Nanobody replacements against the IrrE N-terminal-like domain-containing protein of Facklamia hominis

Target sequence, possibly one domain of the full protein: MLDKIKVGGIDYQIVLKDLDTRGDDKNGQQLGWCVMGDNLIEINEKIHKTRQDQTLIHELTHAMFFEAGLEDEEDLVNRLGLILYQVLKDNDFSWLRR

Starting nanobody (VHH) sequence: QVQLQESGGGLVQAGDSLRLSCAASGRDASRYLIGWFRQAPGKEREFVAGISSSGRSTHYADFVKGRFTISRDNVKNTVYLQMNSLKPEDTAVYYCAAIRSSRISSREEHYKYWGQGTQVTVSS

The predicted pose of the binder on its target:
Amino acid sequence: MLDKIKVGGIDYQIVLKDLDTRGDDKNGQQLGWCVMGDNLIEINEKIHKTRQDQTLIHELTHAMFFEAGLEDEEDLVNRLGLILYQVLKDNDFSWLRR
Amino acid sequence: QVQLQESGGGLVQAGDSLRLSCAASGRDASRYLIGWFRQAPGKEREFVAGISSSGRSTHYADFVKGRFTISRDNVKNTVYLQMNSLKPEDTAVYYCAAIRSSRISSREEHYKYWGQGTQVTVSS
Repeated sequence: MLDKIKVGGIDYQIVLKDLDTRGDDKNGQQLGWCVMGDNLIEINEKIHKTRQDQTLIHELTHAMFFEAGLEDEEDLVNRLGLILYQVLKDNDFSWLRR
Repeated sequence: QVQLQESGGGLVQAGDSLRLSCAASGRDASRYLIGWFRQAPGKEREFVAGISSSGRSTHYADFVKGRFTISRDNVKNTVYLQMNSLKPEDTAVYYCAAIRSSRISSREEHYKYWGQGTQVTVSS
């Protein structure tokens, strides 16, 4: 898992943490969240790694909307985050670094 | 930075309704998630309800579900807490608080900006 990610020139820290004890809904498992004011993404350490990776891209999508000055509507973030995850998983972007 | 000002508190009788307002001002005030908290005398501050910056997501503490409704008007940068069927145990100072996050939190230590509070007193 990445431990940081740059979004719009801002370094966000990525932390694995037990988020089951942070859930305020007895029956809800919190997968992750982004605290844009702290440049922080927390991902639940108790979930499967594939779900952690997917959740990270979901929270990254929130951060991207925020840093772009756009509203991060949850249904839009869900849709774009899933596609972004697939794009990143299915393609090699290392050529952009060269 | 956001500044928050609560209003709408007062003295009411059991069964009455009140609407609290949280006016937000400052840069990007509409981008903040707002939570309502309350503190009764001798008790710790507790979460009441929260609303996302868009107003599309809401979360309520178990003790107020069905009686309170949170909403927001981003043209006026104001969040409302409609409190119906008030009980004496709802007597408290009510605070609004703000954070920039992707999710509503019921934990007061996550909120960075706080209003001064408004007193709600419900008599029998």

The site centres on a target strand, Gly32 to Val35, and the adjoining Met36 and Gly37. The nanobody's CDR3 runs along this stretch, pairing backbone with backbone and setting several side chains against target Trp33. CDR1 reaches target Phe66, and basic binder residues meet the target's Asp38, Glu59, Glu73 and Glu74. Numbering is sequential along each chain and follows no antibody scheme.

All structures here are predicted, and the binding outcomes are computed from their interfaces, not measured. Each mutant is made from and compared with the best design so far, called the template.

L33I/R103P is predicted to be damaging. In the template, binder Leu33 in CDR1 has no lasting contact with the target. Binder Arg103 in CDR3 lies against target Trp33, hydrogen-bonds to the Gly32 backbone and forms salt bridges with Glu59 and Glu74. The mutant cannot be placed reliably on the target. Losing the long, charged side chain is a plausible cause, but the replacements are not tested apart.

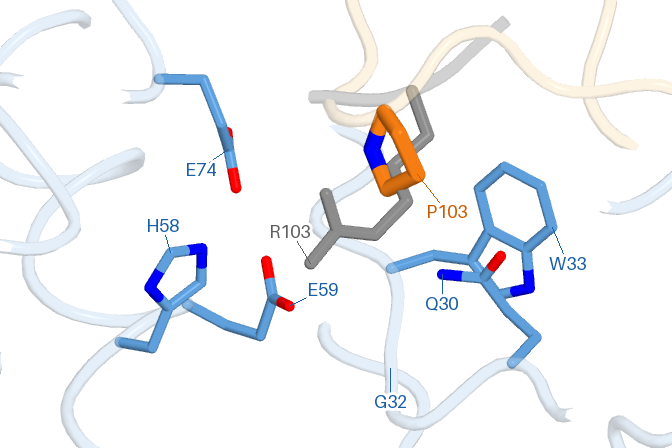
R103P beside target Gly32, Trp33, Glu59 and Glu74, with the old side chain gray, the new one orange and target residues blue. Throughout, dashed lines are the polar contacts of just the one model drawn; a bond that most other predictions lack is treated as absent in the text.

R103T ranks lower, and its binding mode is also uncertain. Threonine is short and neutral, so it probably cannot both cover target Trp33 and reach the nearby acidic residues as arginine does. The template keeps Arg103.

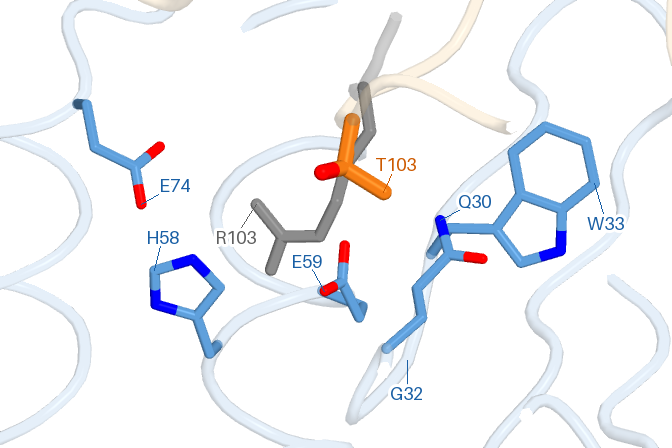
R103T with target Gly32, Trp33, Glu59 and Glu74.

R100L is expected to enhance affinity. Binder Arg100 in CDR3 makes backbone hydrogen bonds with target Met36 and Gly37 and rests on Phe66. Leucine keeps all of this and also packs against Met36 and Gly37. This largely nonpolar patch seems to suit a hydrophobic side chain better than a charged one. The mutant becomes the template.

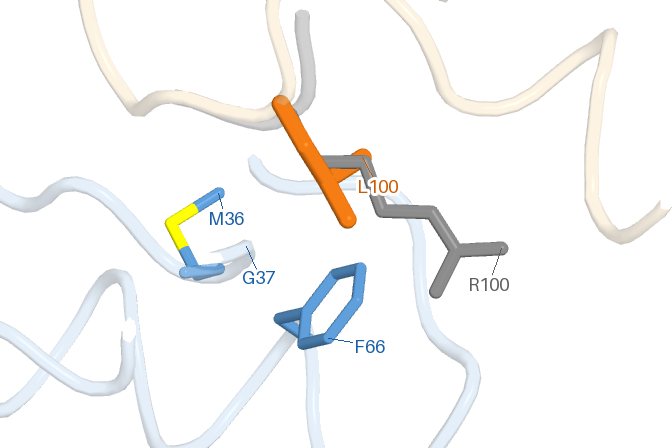
R100L with target Met36, Gly37 and Phe66.

S101Y is predicted to be severely damaging. Binder Ser101 sits against target Trp33 and hydrogen-bonds to it, whereas the tyrosine mutant gives no dependable model of the complex. The binder residues on either side pair with the target backbone, which probably leaves too little room for a ring.

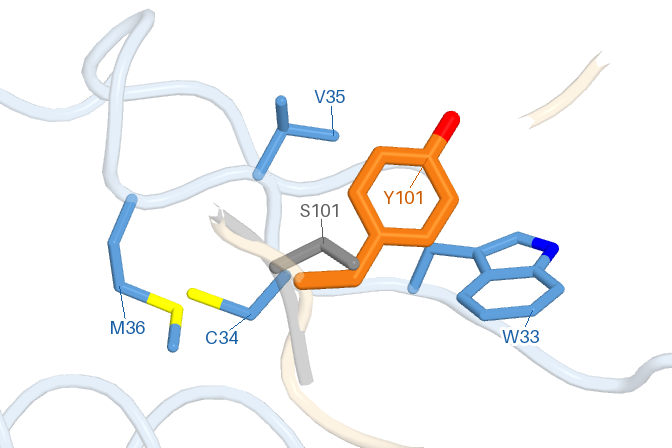
S101Y along target Trp33, Cys34, Val35 and Met36.

With R31Y, affinity is expected to fall. Binder Arg31 in CDR1 contacts target Phe66 and Gly69 and hydrogen-bonds to the Phe66 backbone. Tyrosine retains only the packing against Phe66, and the meeting of aromatic side chains apparently does not make up for the rest.

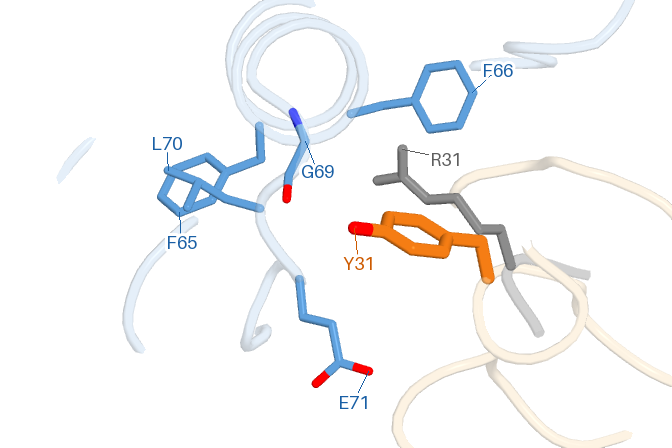
R31Y near target Phe66, Gly69 and Leu70.

S101A is predicted to be advantageous. Alanine stays against target Trp33 without the serine's hydrogen bond, and binder Arg31 loses its bond to the target Phe66 backbone. These contacts do not explain the gain. Taken with the tyrosine result, it suggests a tight space that prefers a small nonpolar group. Ala101 is carried forward.

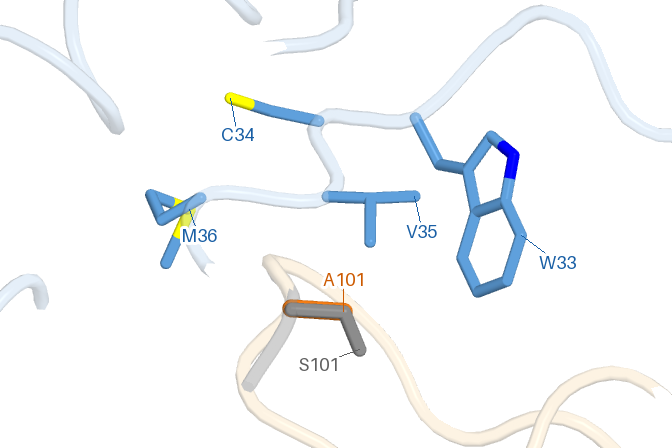
S101A along target Trp33, Cys34, Val35 and Met36.

R56I/S102E ranks far lower, and the mutant has no trustworthy placement. In the template, binder Arg56 in CDR2 forms a salt bridge with target Glu73. Binder Ser102 pairs with the backbone of target Cys34, touches His62 and hydrogen-bonds to Glu59. Isoleucine cannot form a salt bridge, and glutamate would bring bulk and negative charge next to Glu59. Either change could contribute.

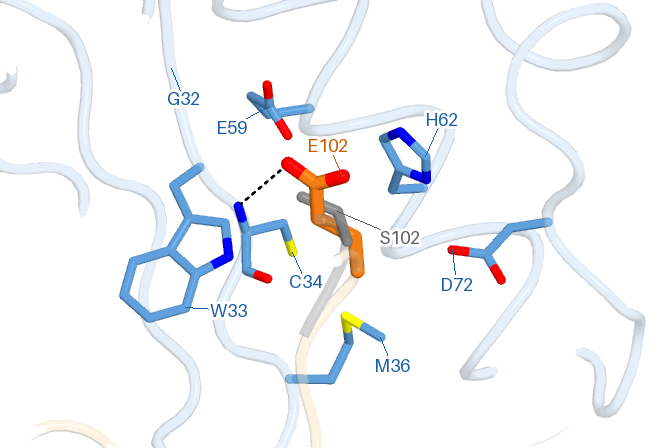
S102E among target Cys34, Glu59 and His62.

R31V/R56M is expected to reduce affinity. Binder Arg31 lies on target Phe66 and hydrogen-bonds to the Leu70 backbone, while the shorter valine only grazes Phe66. At binder position 56, methionine gives up the salt bridge to target Glu73 and finds no stable partner. Both positions lose contacts, so the cost cannot be assigned to one.

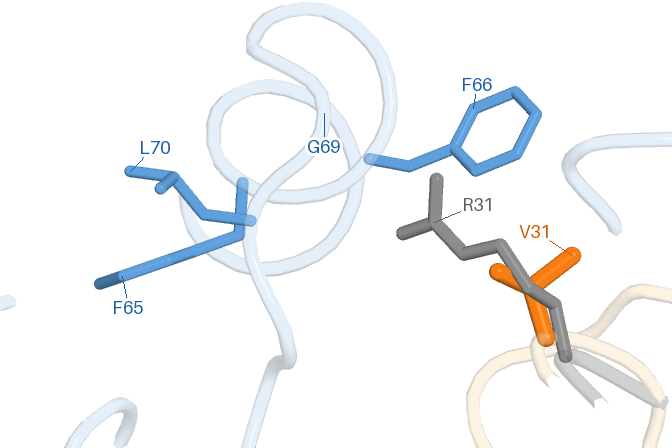
R31V near target Phe66, Gly69 and Leu70.

The S54K mutant ranks lower. Binder Ser54 in CDR2 hardly reaches target Glu71, and lysine packs against it and forms a salt bridge. Meanwhile, binder Arg31 shifts its hydrogen bond from the backbone of target Leu70 to that of Phe66. The contacts offer no clear reason for the loss, though an ion pair does not always repay the cost of ordering a lysine and stripping away its water.

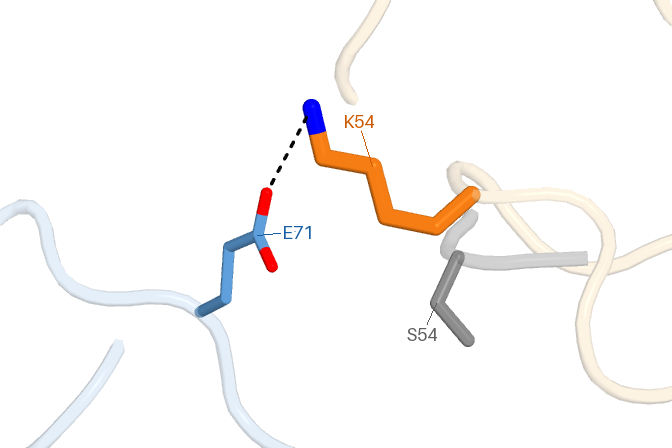
S54K beside target Glu71.

R103K is predicted to be tolerated, ranking about level with the template. Lysine preserves the contact with target Trp33 and the salt bridges to Glu59 and Glu74, but loses the contact with Gln30 and the bond to the Gly32 backbone. Binder Arg31 also regains its bond to target Phe66. Length and positive charge seem to matter more here than arginine's particular hydrogen bonding. Arg103 stays.

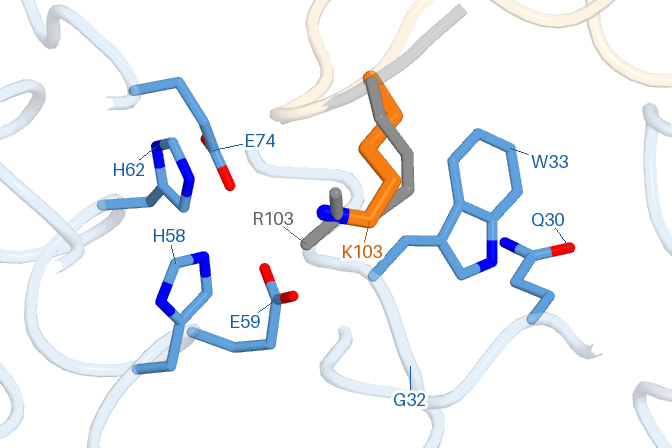
R103K with target Gln30, Gly32, Trp33, Glu59 and Glu74.

S106T/H110D ranks higher. Binder His110 in CDR3 lies against target Trp33, and aspartate holds that contact while adding a salt bridge to target Arg22. Binder Ser106 hydrogen-bonds to target Asp24, which threonine only brushes. The new charge pair is the likelier source of the gain, although this mutant does not isolate it. Both replacements enter the template.

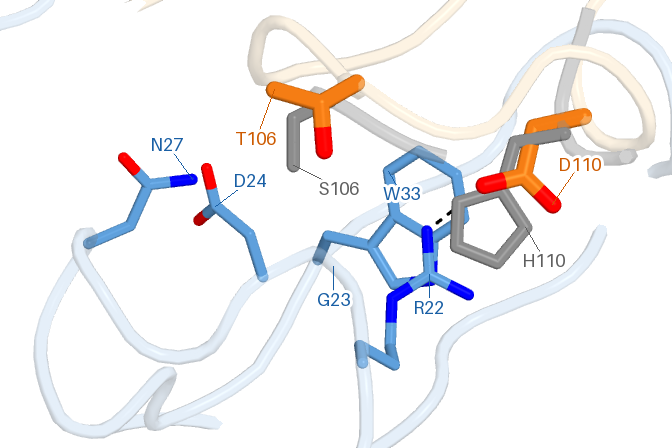
S106T/H110D with target Arg22, Asp24 and Trp33.

D110E/K112G is predicted to be damaging. Glutamate at binder position 110 meets target Arg22 and Trp33 just as aspartate does. Glycine, however, removes the salt bridge between binder Lys112 and target Asp38. That loss is the simplest explanation, but the longer acid or a more flexible backbone may also play a part.

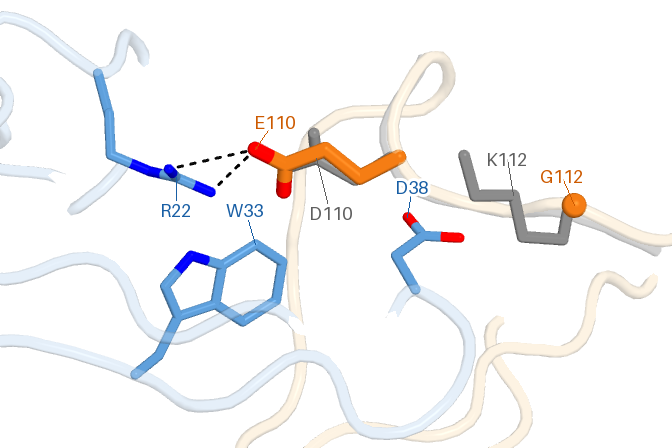
D110E/K112G with target Arg22, Trp33 and Asp38.

L100R/D110H is expected to reduce affinity sharply. Both binder positions return to their starting residues. Arg100 keeps its backbone pairing and its contact with target Phe66 but no longer packs against Gly37, and His110 stays on target Trp33 without the salt bridge to Arg22. Elsewhere, binder Arg103 gains a salt bridge to target Glu74, and binder Arg31 loses its bond to target Leu70. The result agrees with the earlier gains involving these positions.

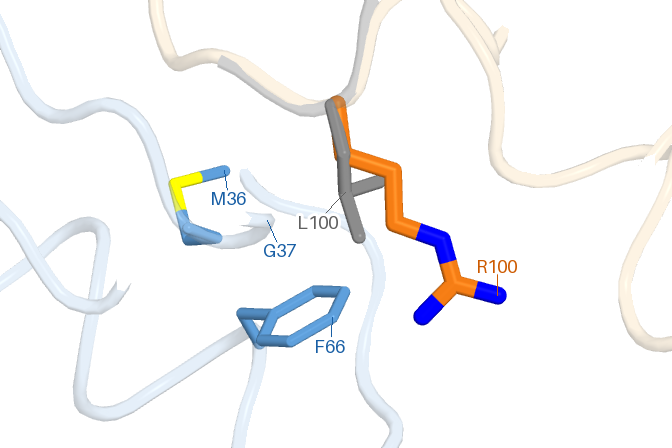
L100R with target Met36, Gly37 and Phe66.

R103K, made on the current template, is predicted to be neutral. Here binder Arg103 contacts target Gln30 and Trp33 and bonds to the Gly32 backbone, and lysine keeps only the Trp33 contact. Neither shows a salt bridge, so the tolerance for lysine does not appear to depend on a particular ion pair. The template is unchanged.

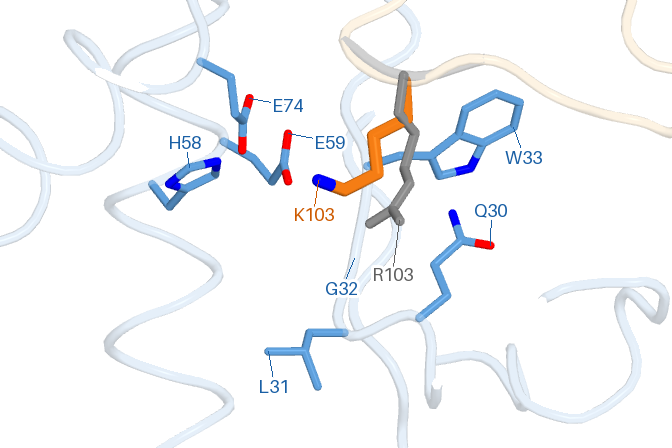
R103K near target Gln30, Gly32 and Trp33.

S57R leaves the expected affinity about the same. Binder Ser57 in CDR2 makes no consistent contact, and arginine reaches target Glu74 without forming a salt bridge. This extra contact seems to be worth little, and the replacement is not kept.

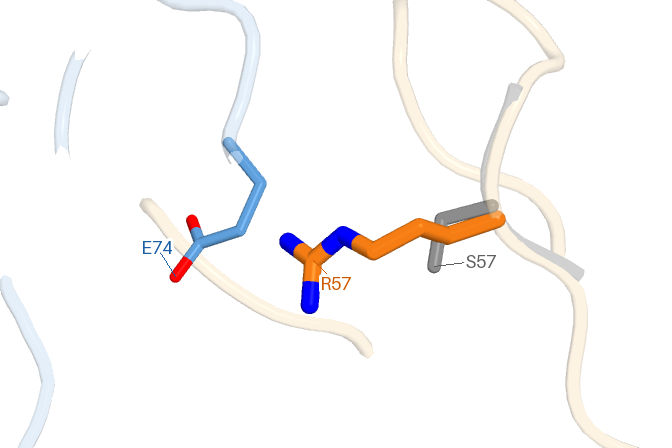
S57R beside target Glu74.

S105P/T106E is predicted to be advantageous. Proline at binder position 105 stays against target Trp33 but gives up the serine's hydrogen bond to Arg22. Binder Glu106 makes a backbone hydrogen bond to target Asp24, which threonine scarcely met. Nearby, binder Arg103 gains a hydrogen bond to target Gln30 and binder Arg107 settles against target Asp24, although binder Asp110 now lies close to that residue's like charge. Proline may steady a loop shape that fits the site, but the gain belongs to the pair. Both are carried forward.

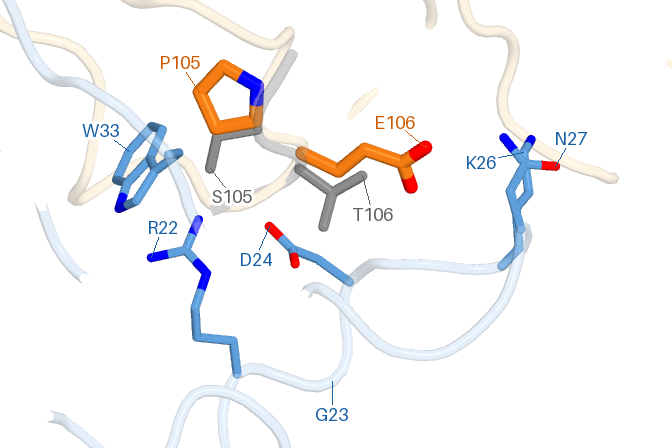
S105P/T106E with target Arg22, Asp24 and Trp33.

R103W/P105L ranks far lower. In this template, binder Arg103 forms a salt bridge with target Asp25, hydrogen-bonds to Gln30 and lies against Gln30 and Trp33, despite the like charge of target Arg22 nearby. Binder Pro105 also rests on Trp33. No convincing complex is predicted for the mutant, so crowding around Trp33, lost charge and a looser loop are only possible explanations.

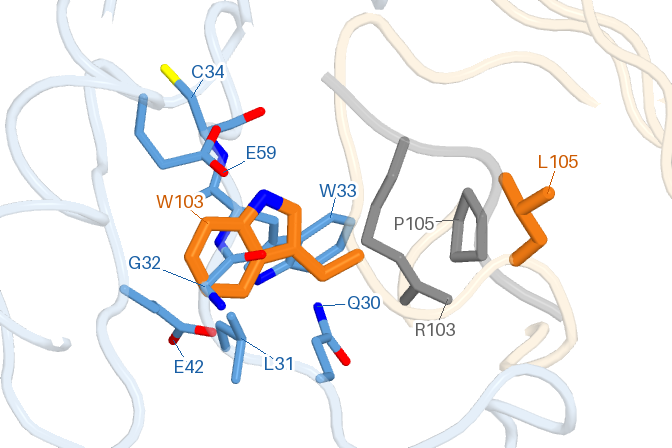
R103W/P105L laid onto the template's pose, with target Gln30, Gly32, Trp33 and Glu59.

For R103W/D110Y, a large drop in affinity is expected. Tryptophan at binder position 103 still covers target Gln30 and Trp33 but lacks the salt bridge to Asp25 and the hydrogen bond to Gln30. Binder Tyr110 packs against target Arg22 and Trp33, with a hydrogen bond to Arg22 in place of the salt bridge. Binder Glu106 also loses its bond to target Asp24. Aromatic packing appears to be a poor substitute for charge pairing on this polar edge.

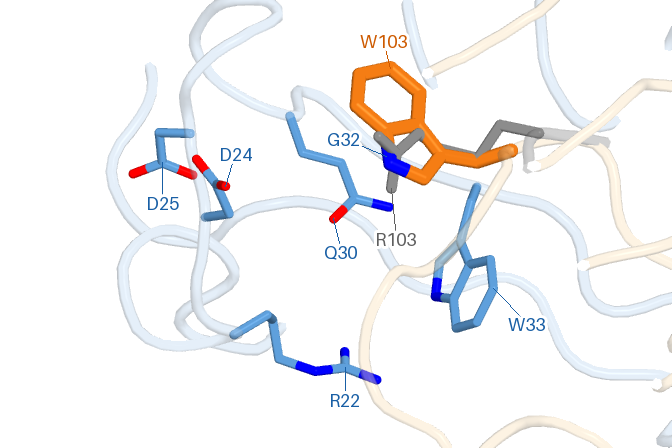
R103W among target Arg22, Asp25, Gln30 and Trp33.

R103F/K112R is predicted to be strongly damaging. Binder Phe103 touches target Asp24, Gln30 and Trp33 but makes none of arginine's polar contacts, while binder Arg112 maintains the salt bridge to target Asp38. This points to position 103, in line with the tryptophan mutants, though no aromatic residue is tested there alone.

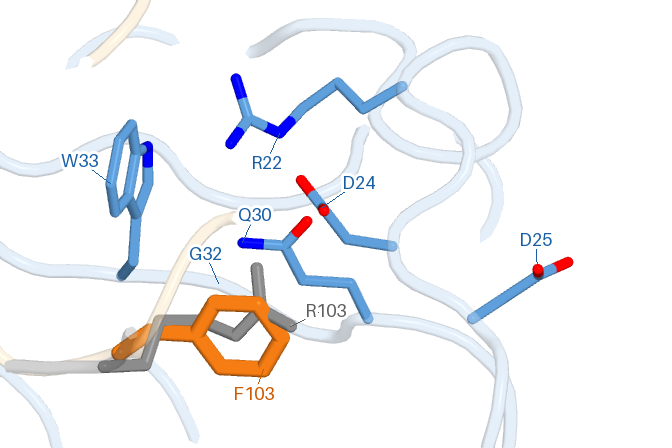
R103F among target Asp24, Asp25, Gln30 and Trp33.

The best design overall carries R100L/S101A/S105P/S106E/H110D relative to the start, all in CDR3. It ranks far higher than the starting nanobody, and its interface is predicted with confidence. In that model, binder framework residues Tyr60 and Asp62 also engage target Lys26.

Final nanobody sequence: QVQLQESGGGLVQAGDSLRLSCAASGRDASRYLIGWFRQAPGKEREFVAGISSSGRSTHYADFVKGRFTISRDNVKNTVYLQMNSLKPEDTAVYYCAAILASRIPEREEDYKYWGQGTQVTVSS

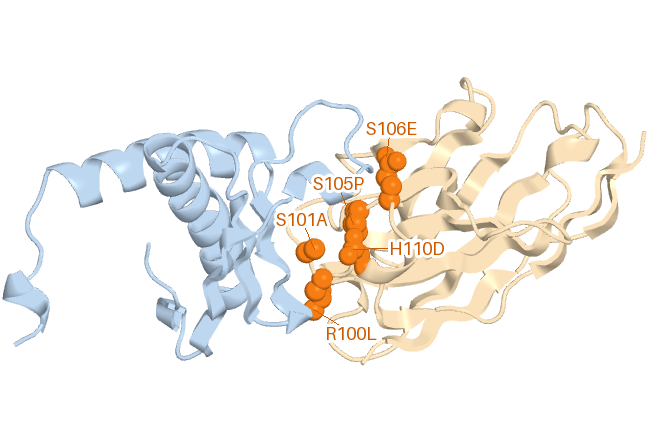
The whole final complex, with the target pale blue, the binder pale orange and side chains that differ from the start as orange spheres.

Against this target, the predictions favor a CDR3 that pairs with the backbone of target Cys34, Met36 and Gly37 and surrounds Trp33. On the binder, they prefer hydrophobic leucine at 100, small alanine at 101 and a long, positive arginine or lysine at 103. Paired replacements give less direct support for serine at 102 near target Glu59, proline at 105 together with glutamate at 106, aspartate at 110 facing target Arg22, and a positive residue at 112 facing target Asp38. Outside CDR3, they favor keeping binder Arg31 against target Phe66 and, less certainly, binder Arg56 by target Glu73.

The predictions argue against bulk at binder position 101 and a short neutral residue at 103, and probably against glutamate at 102 or aromatic rings in place of the charges at 103 and 110. Adding positive residues at 54 or 57 brings no predicted benefit, even though they reach acidic residues on the target.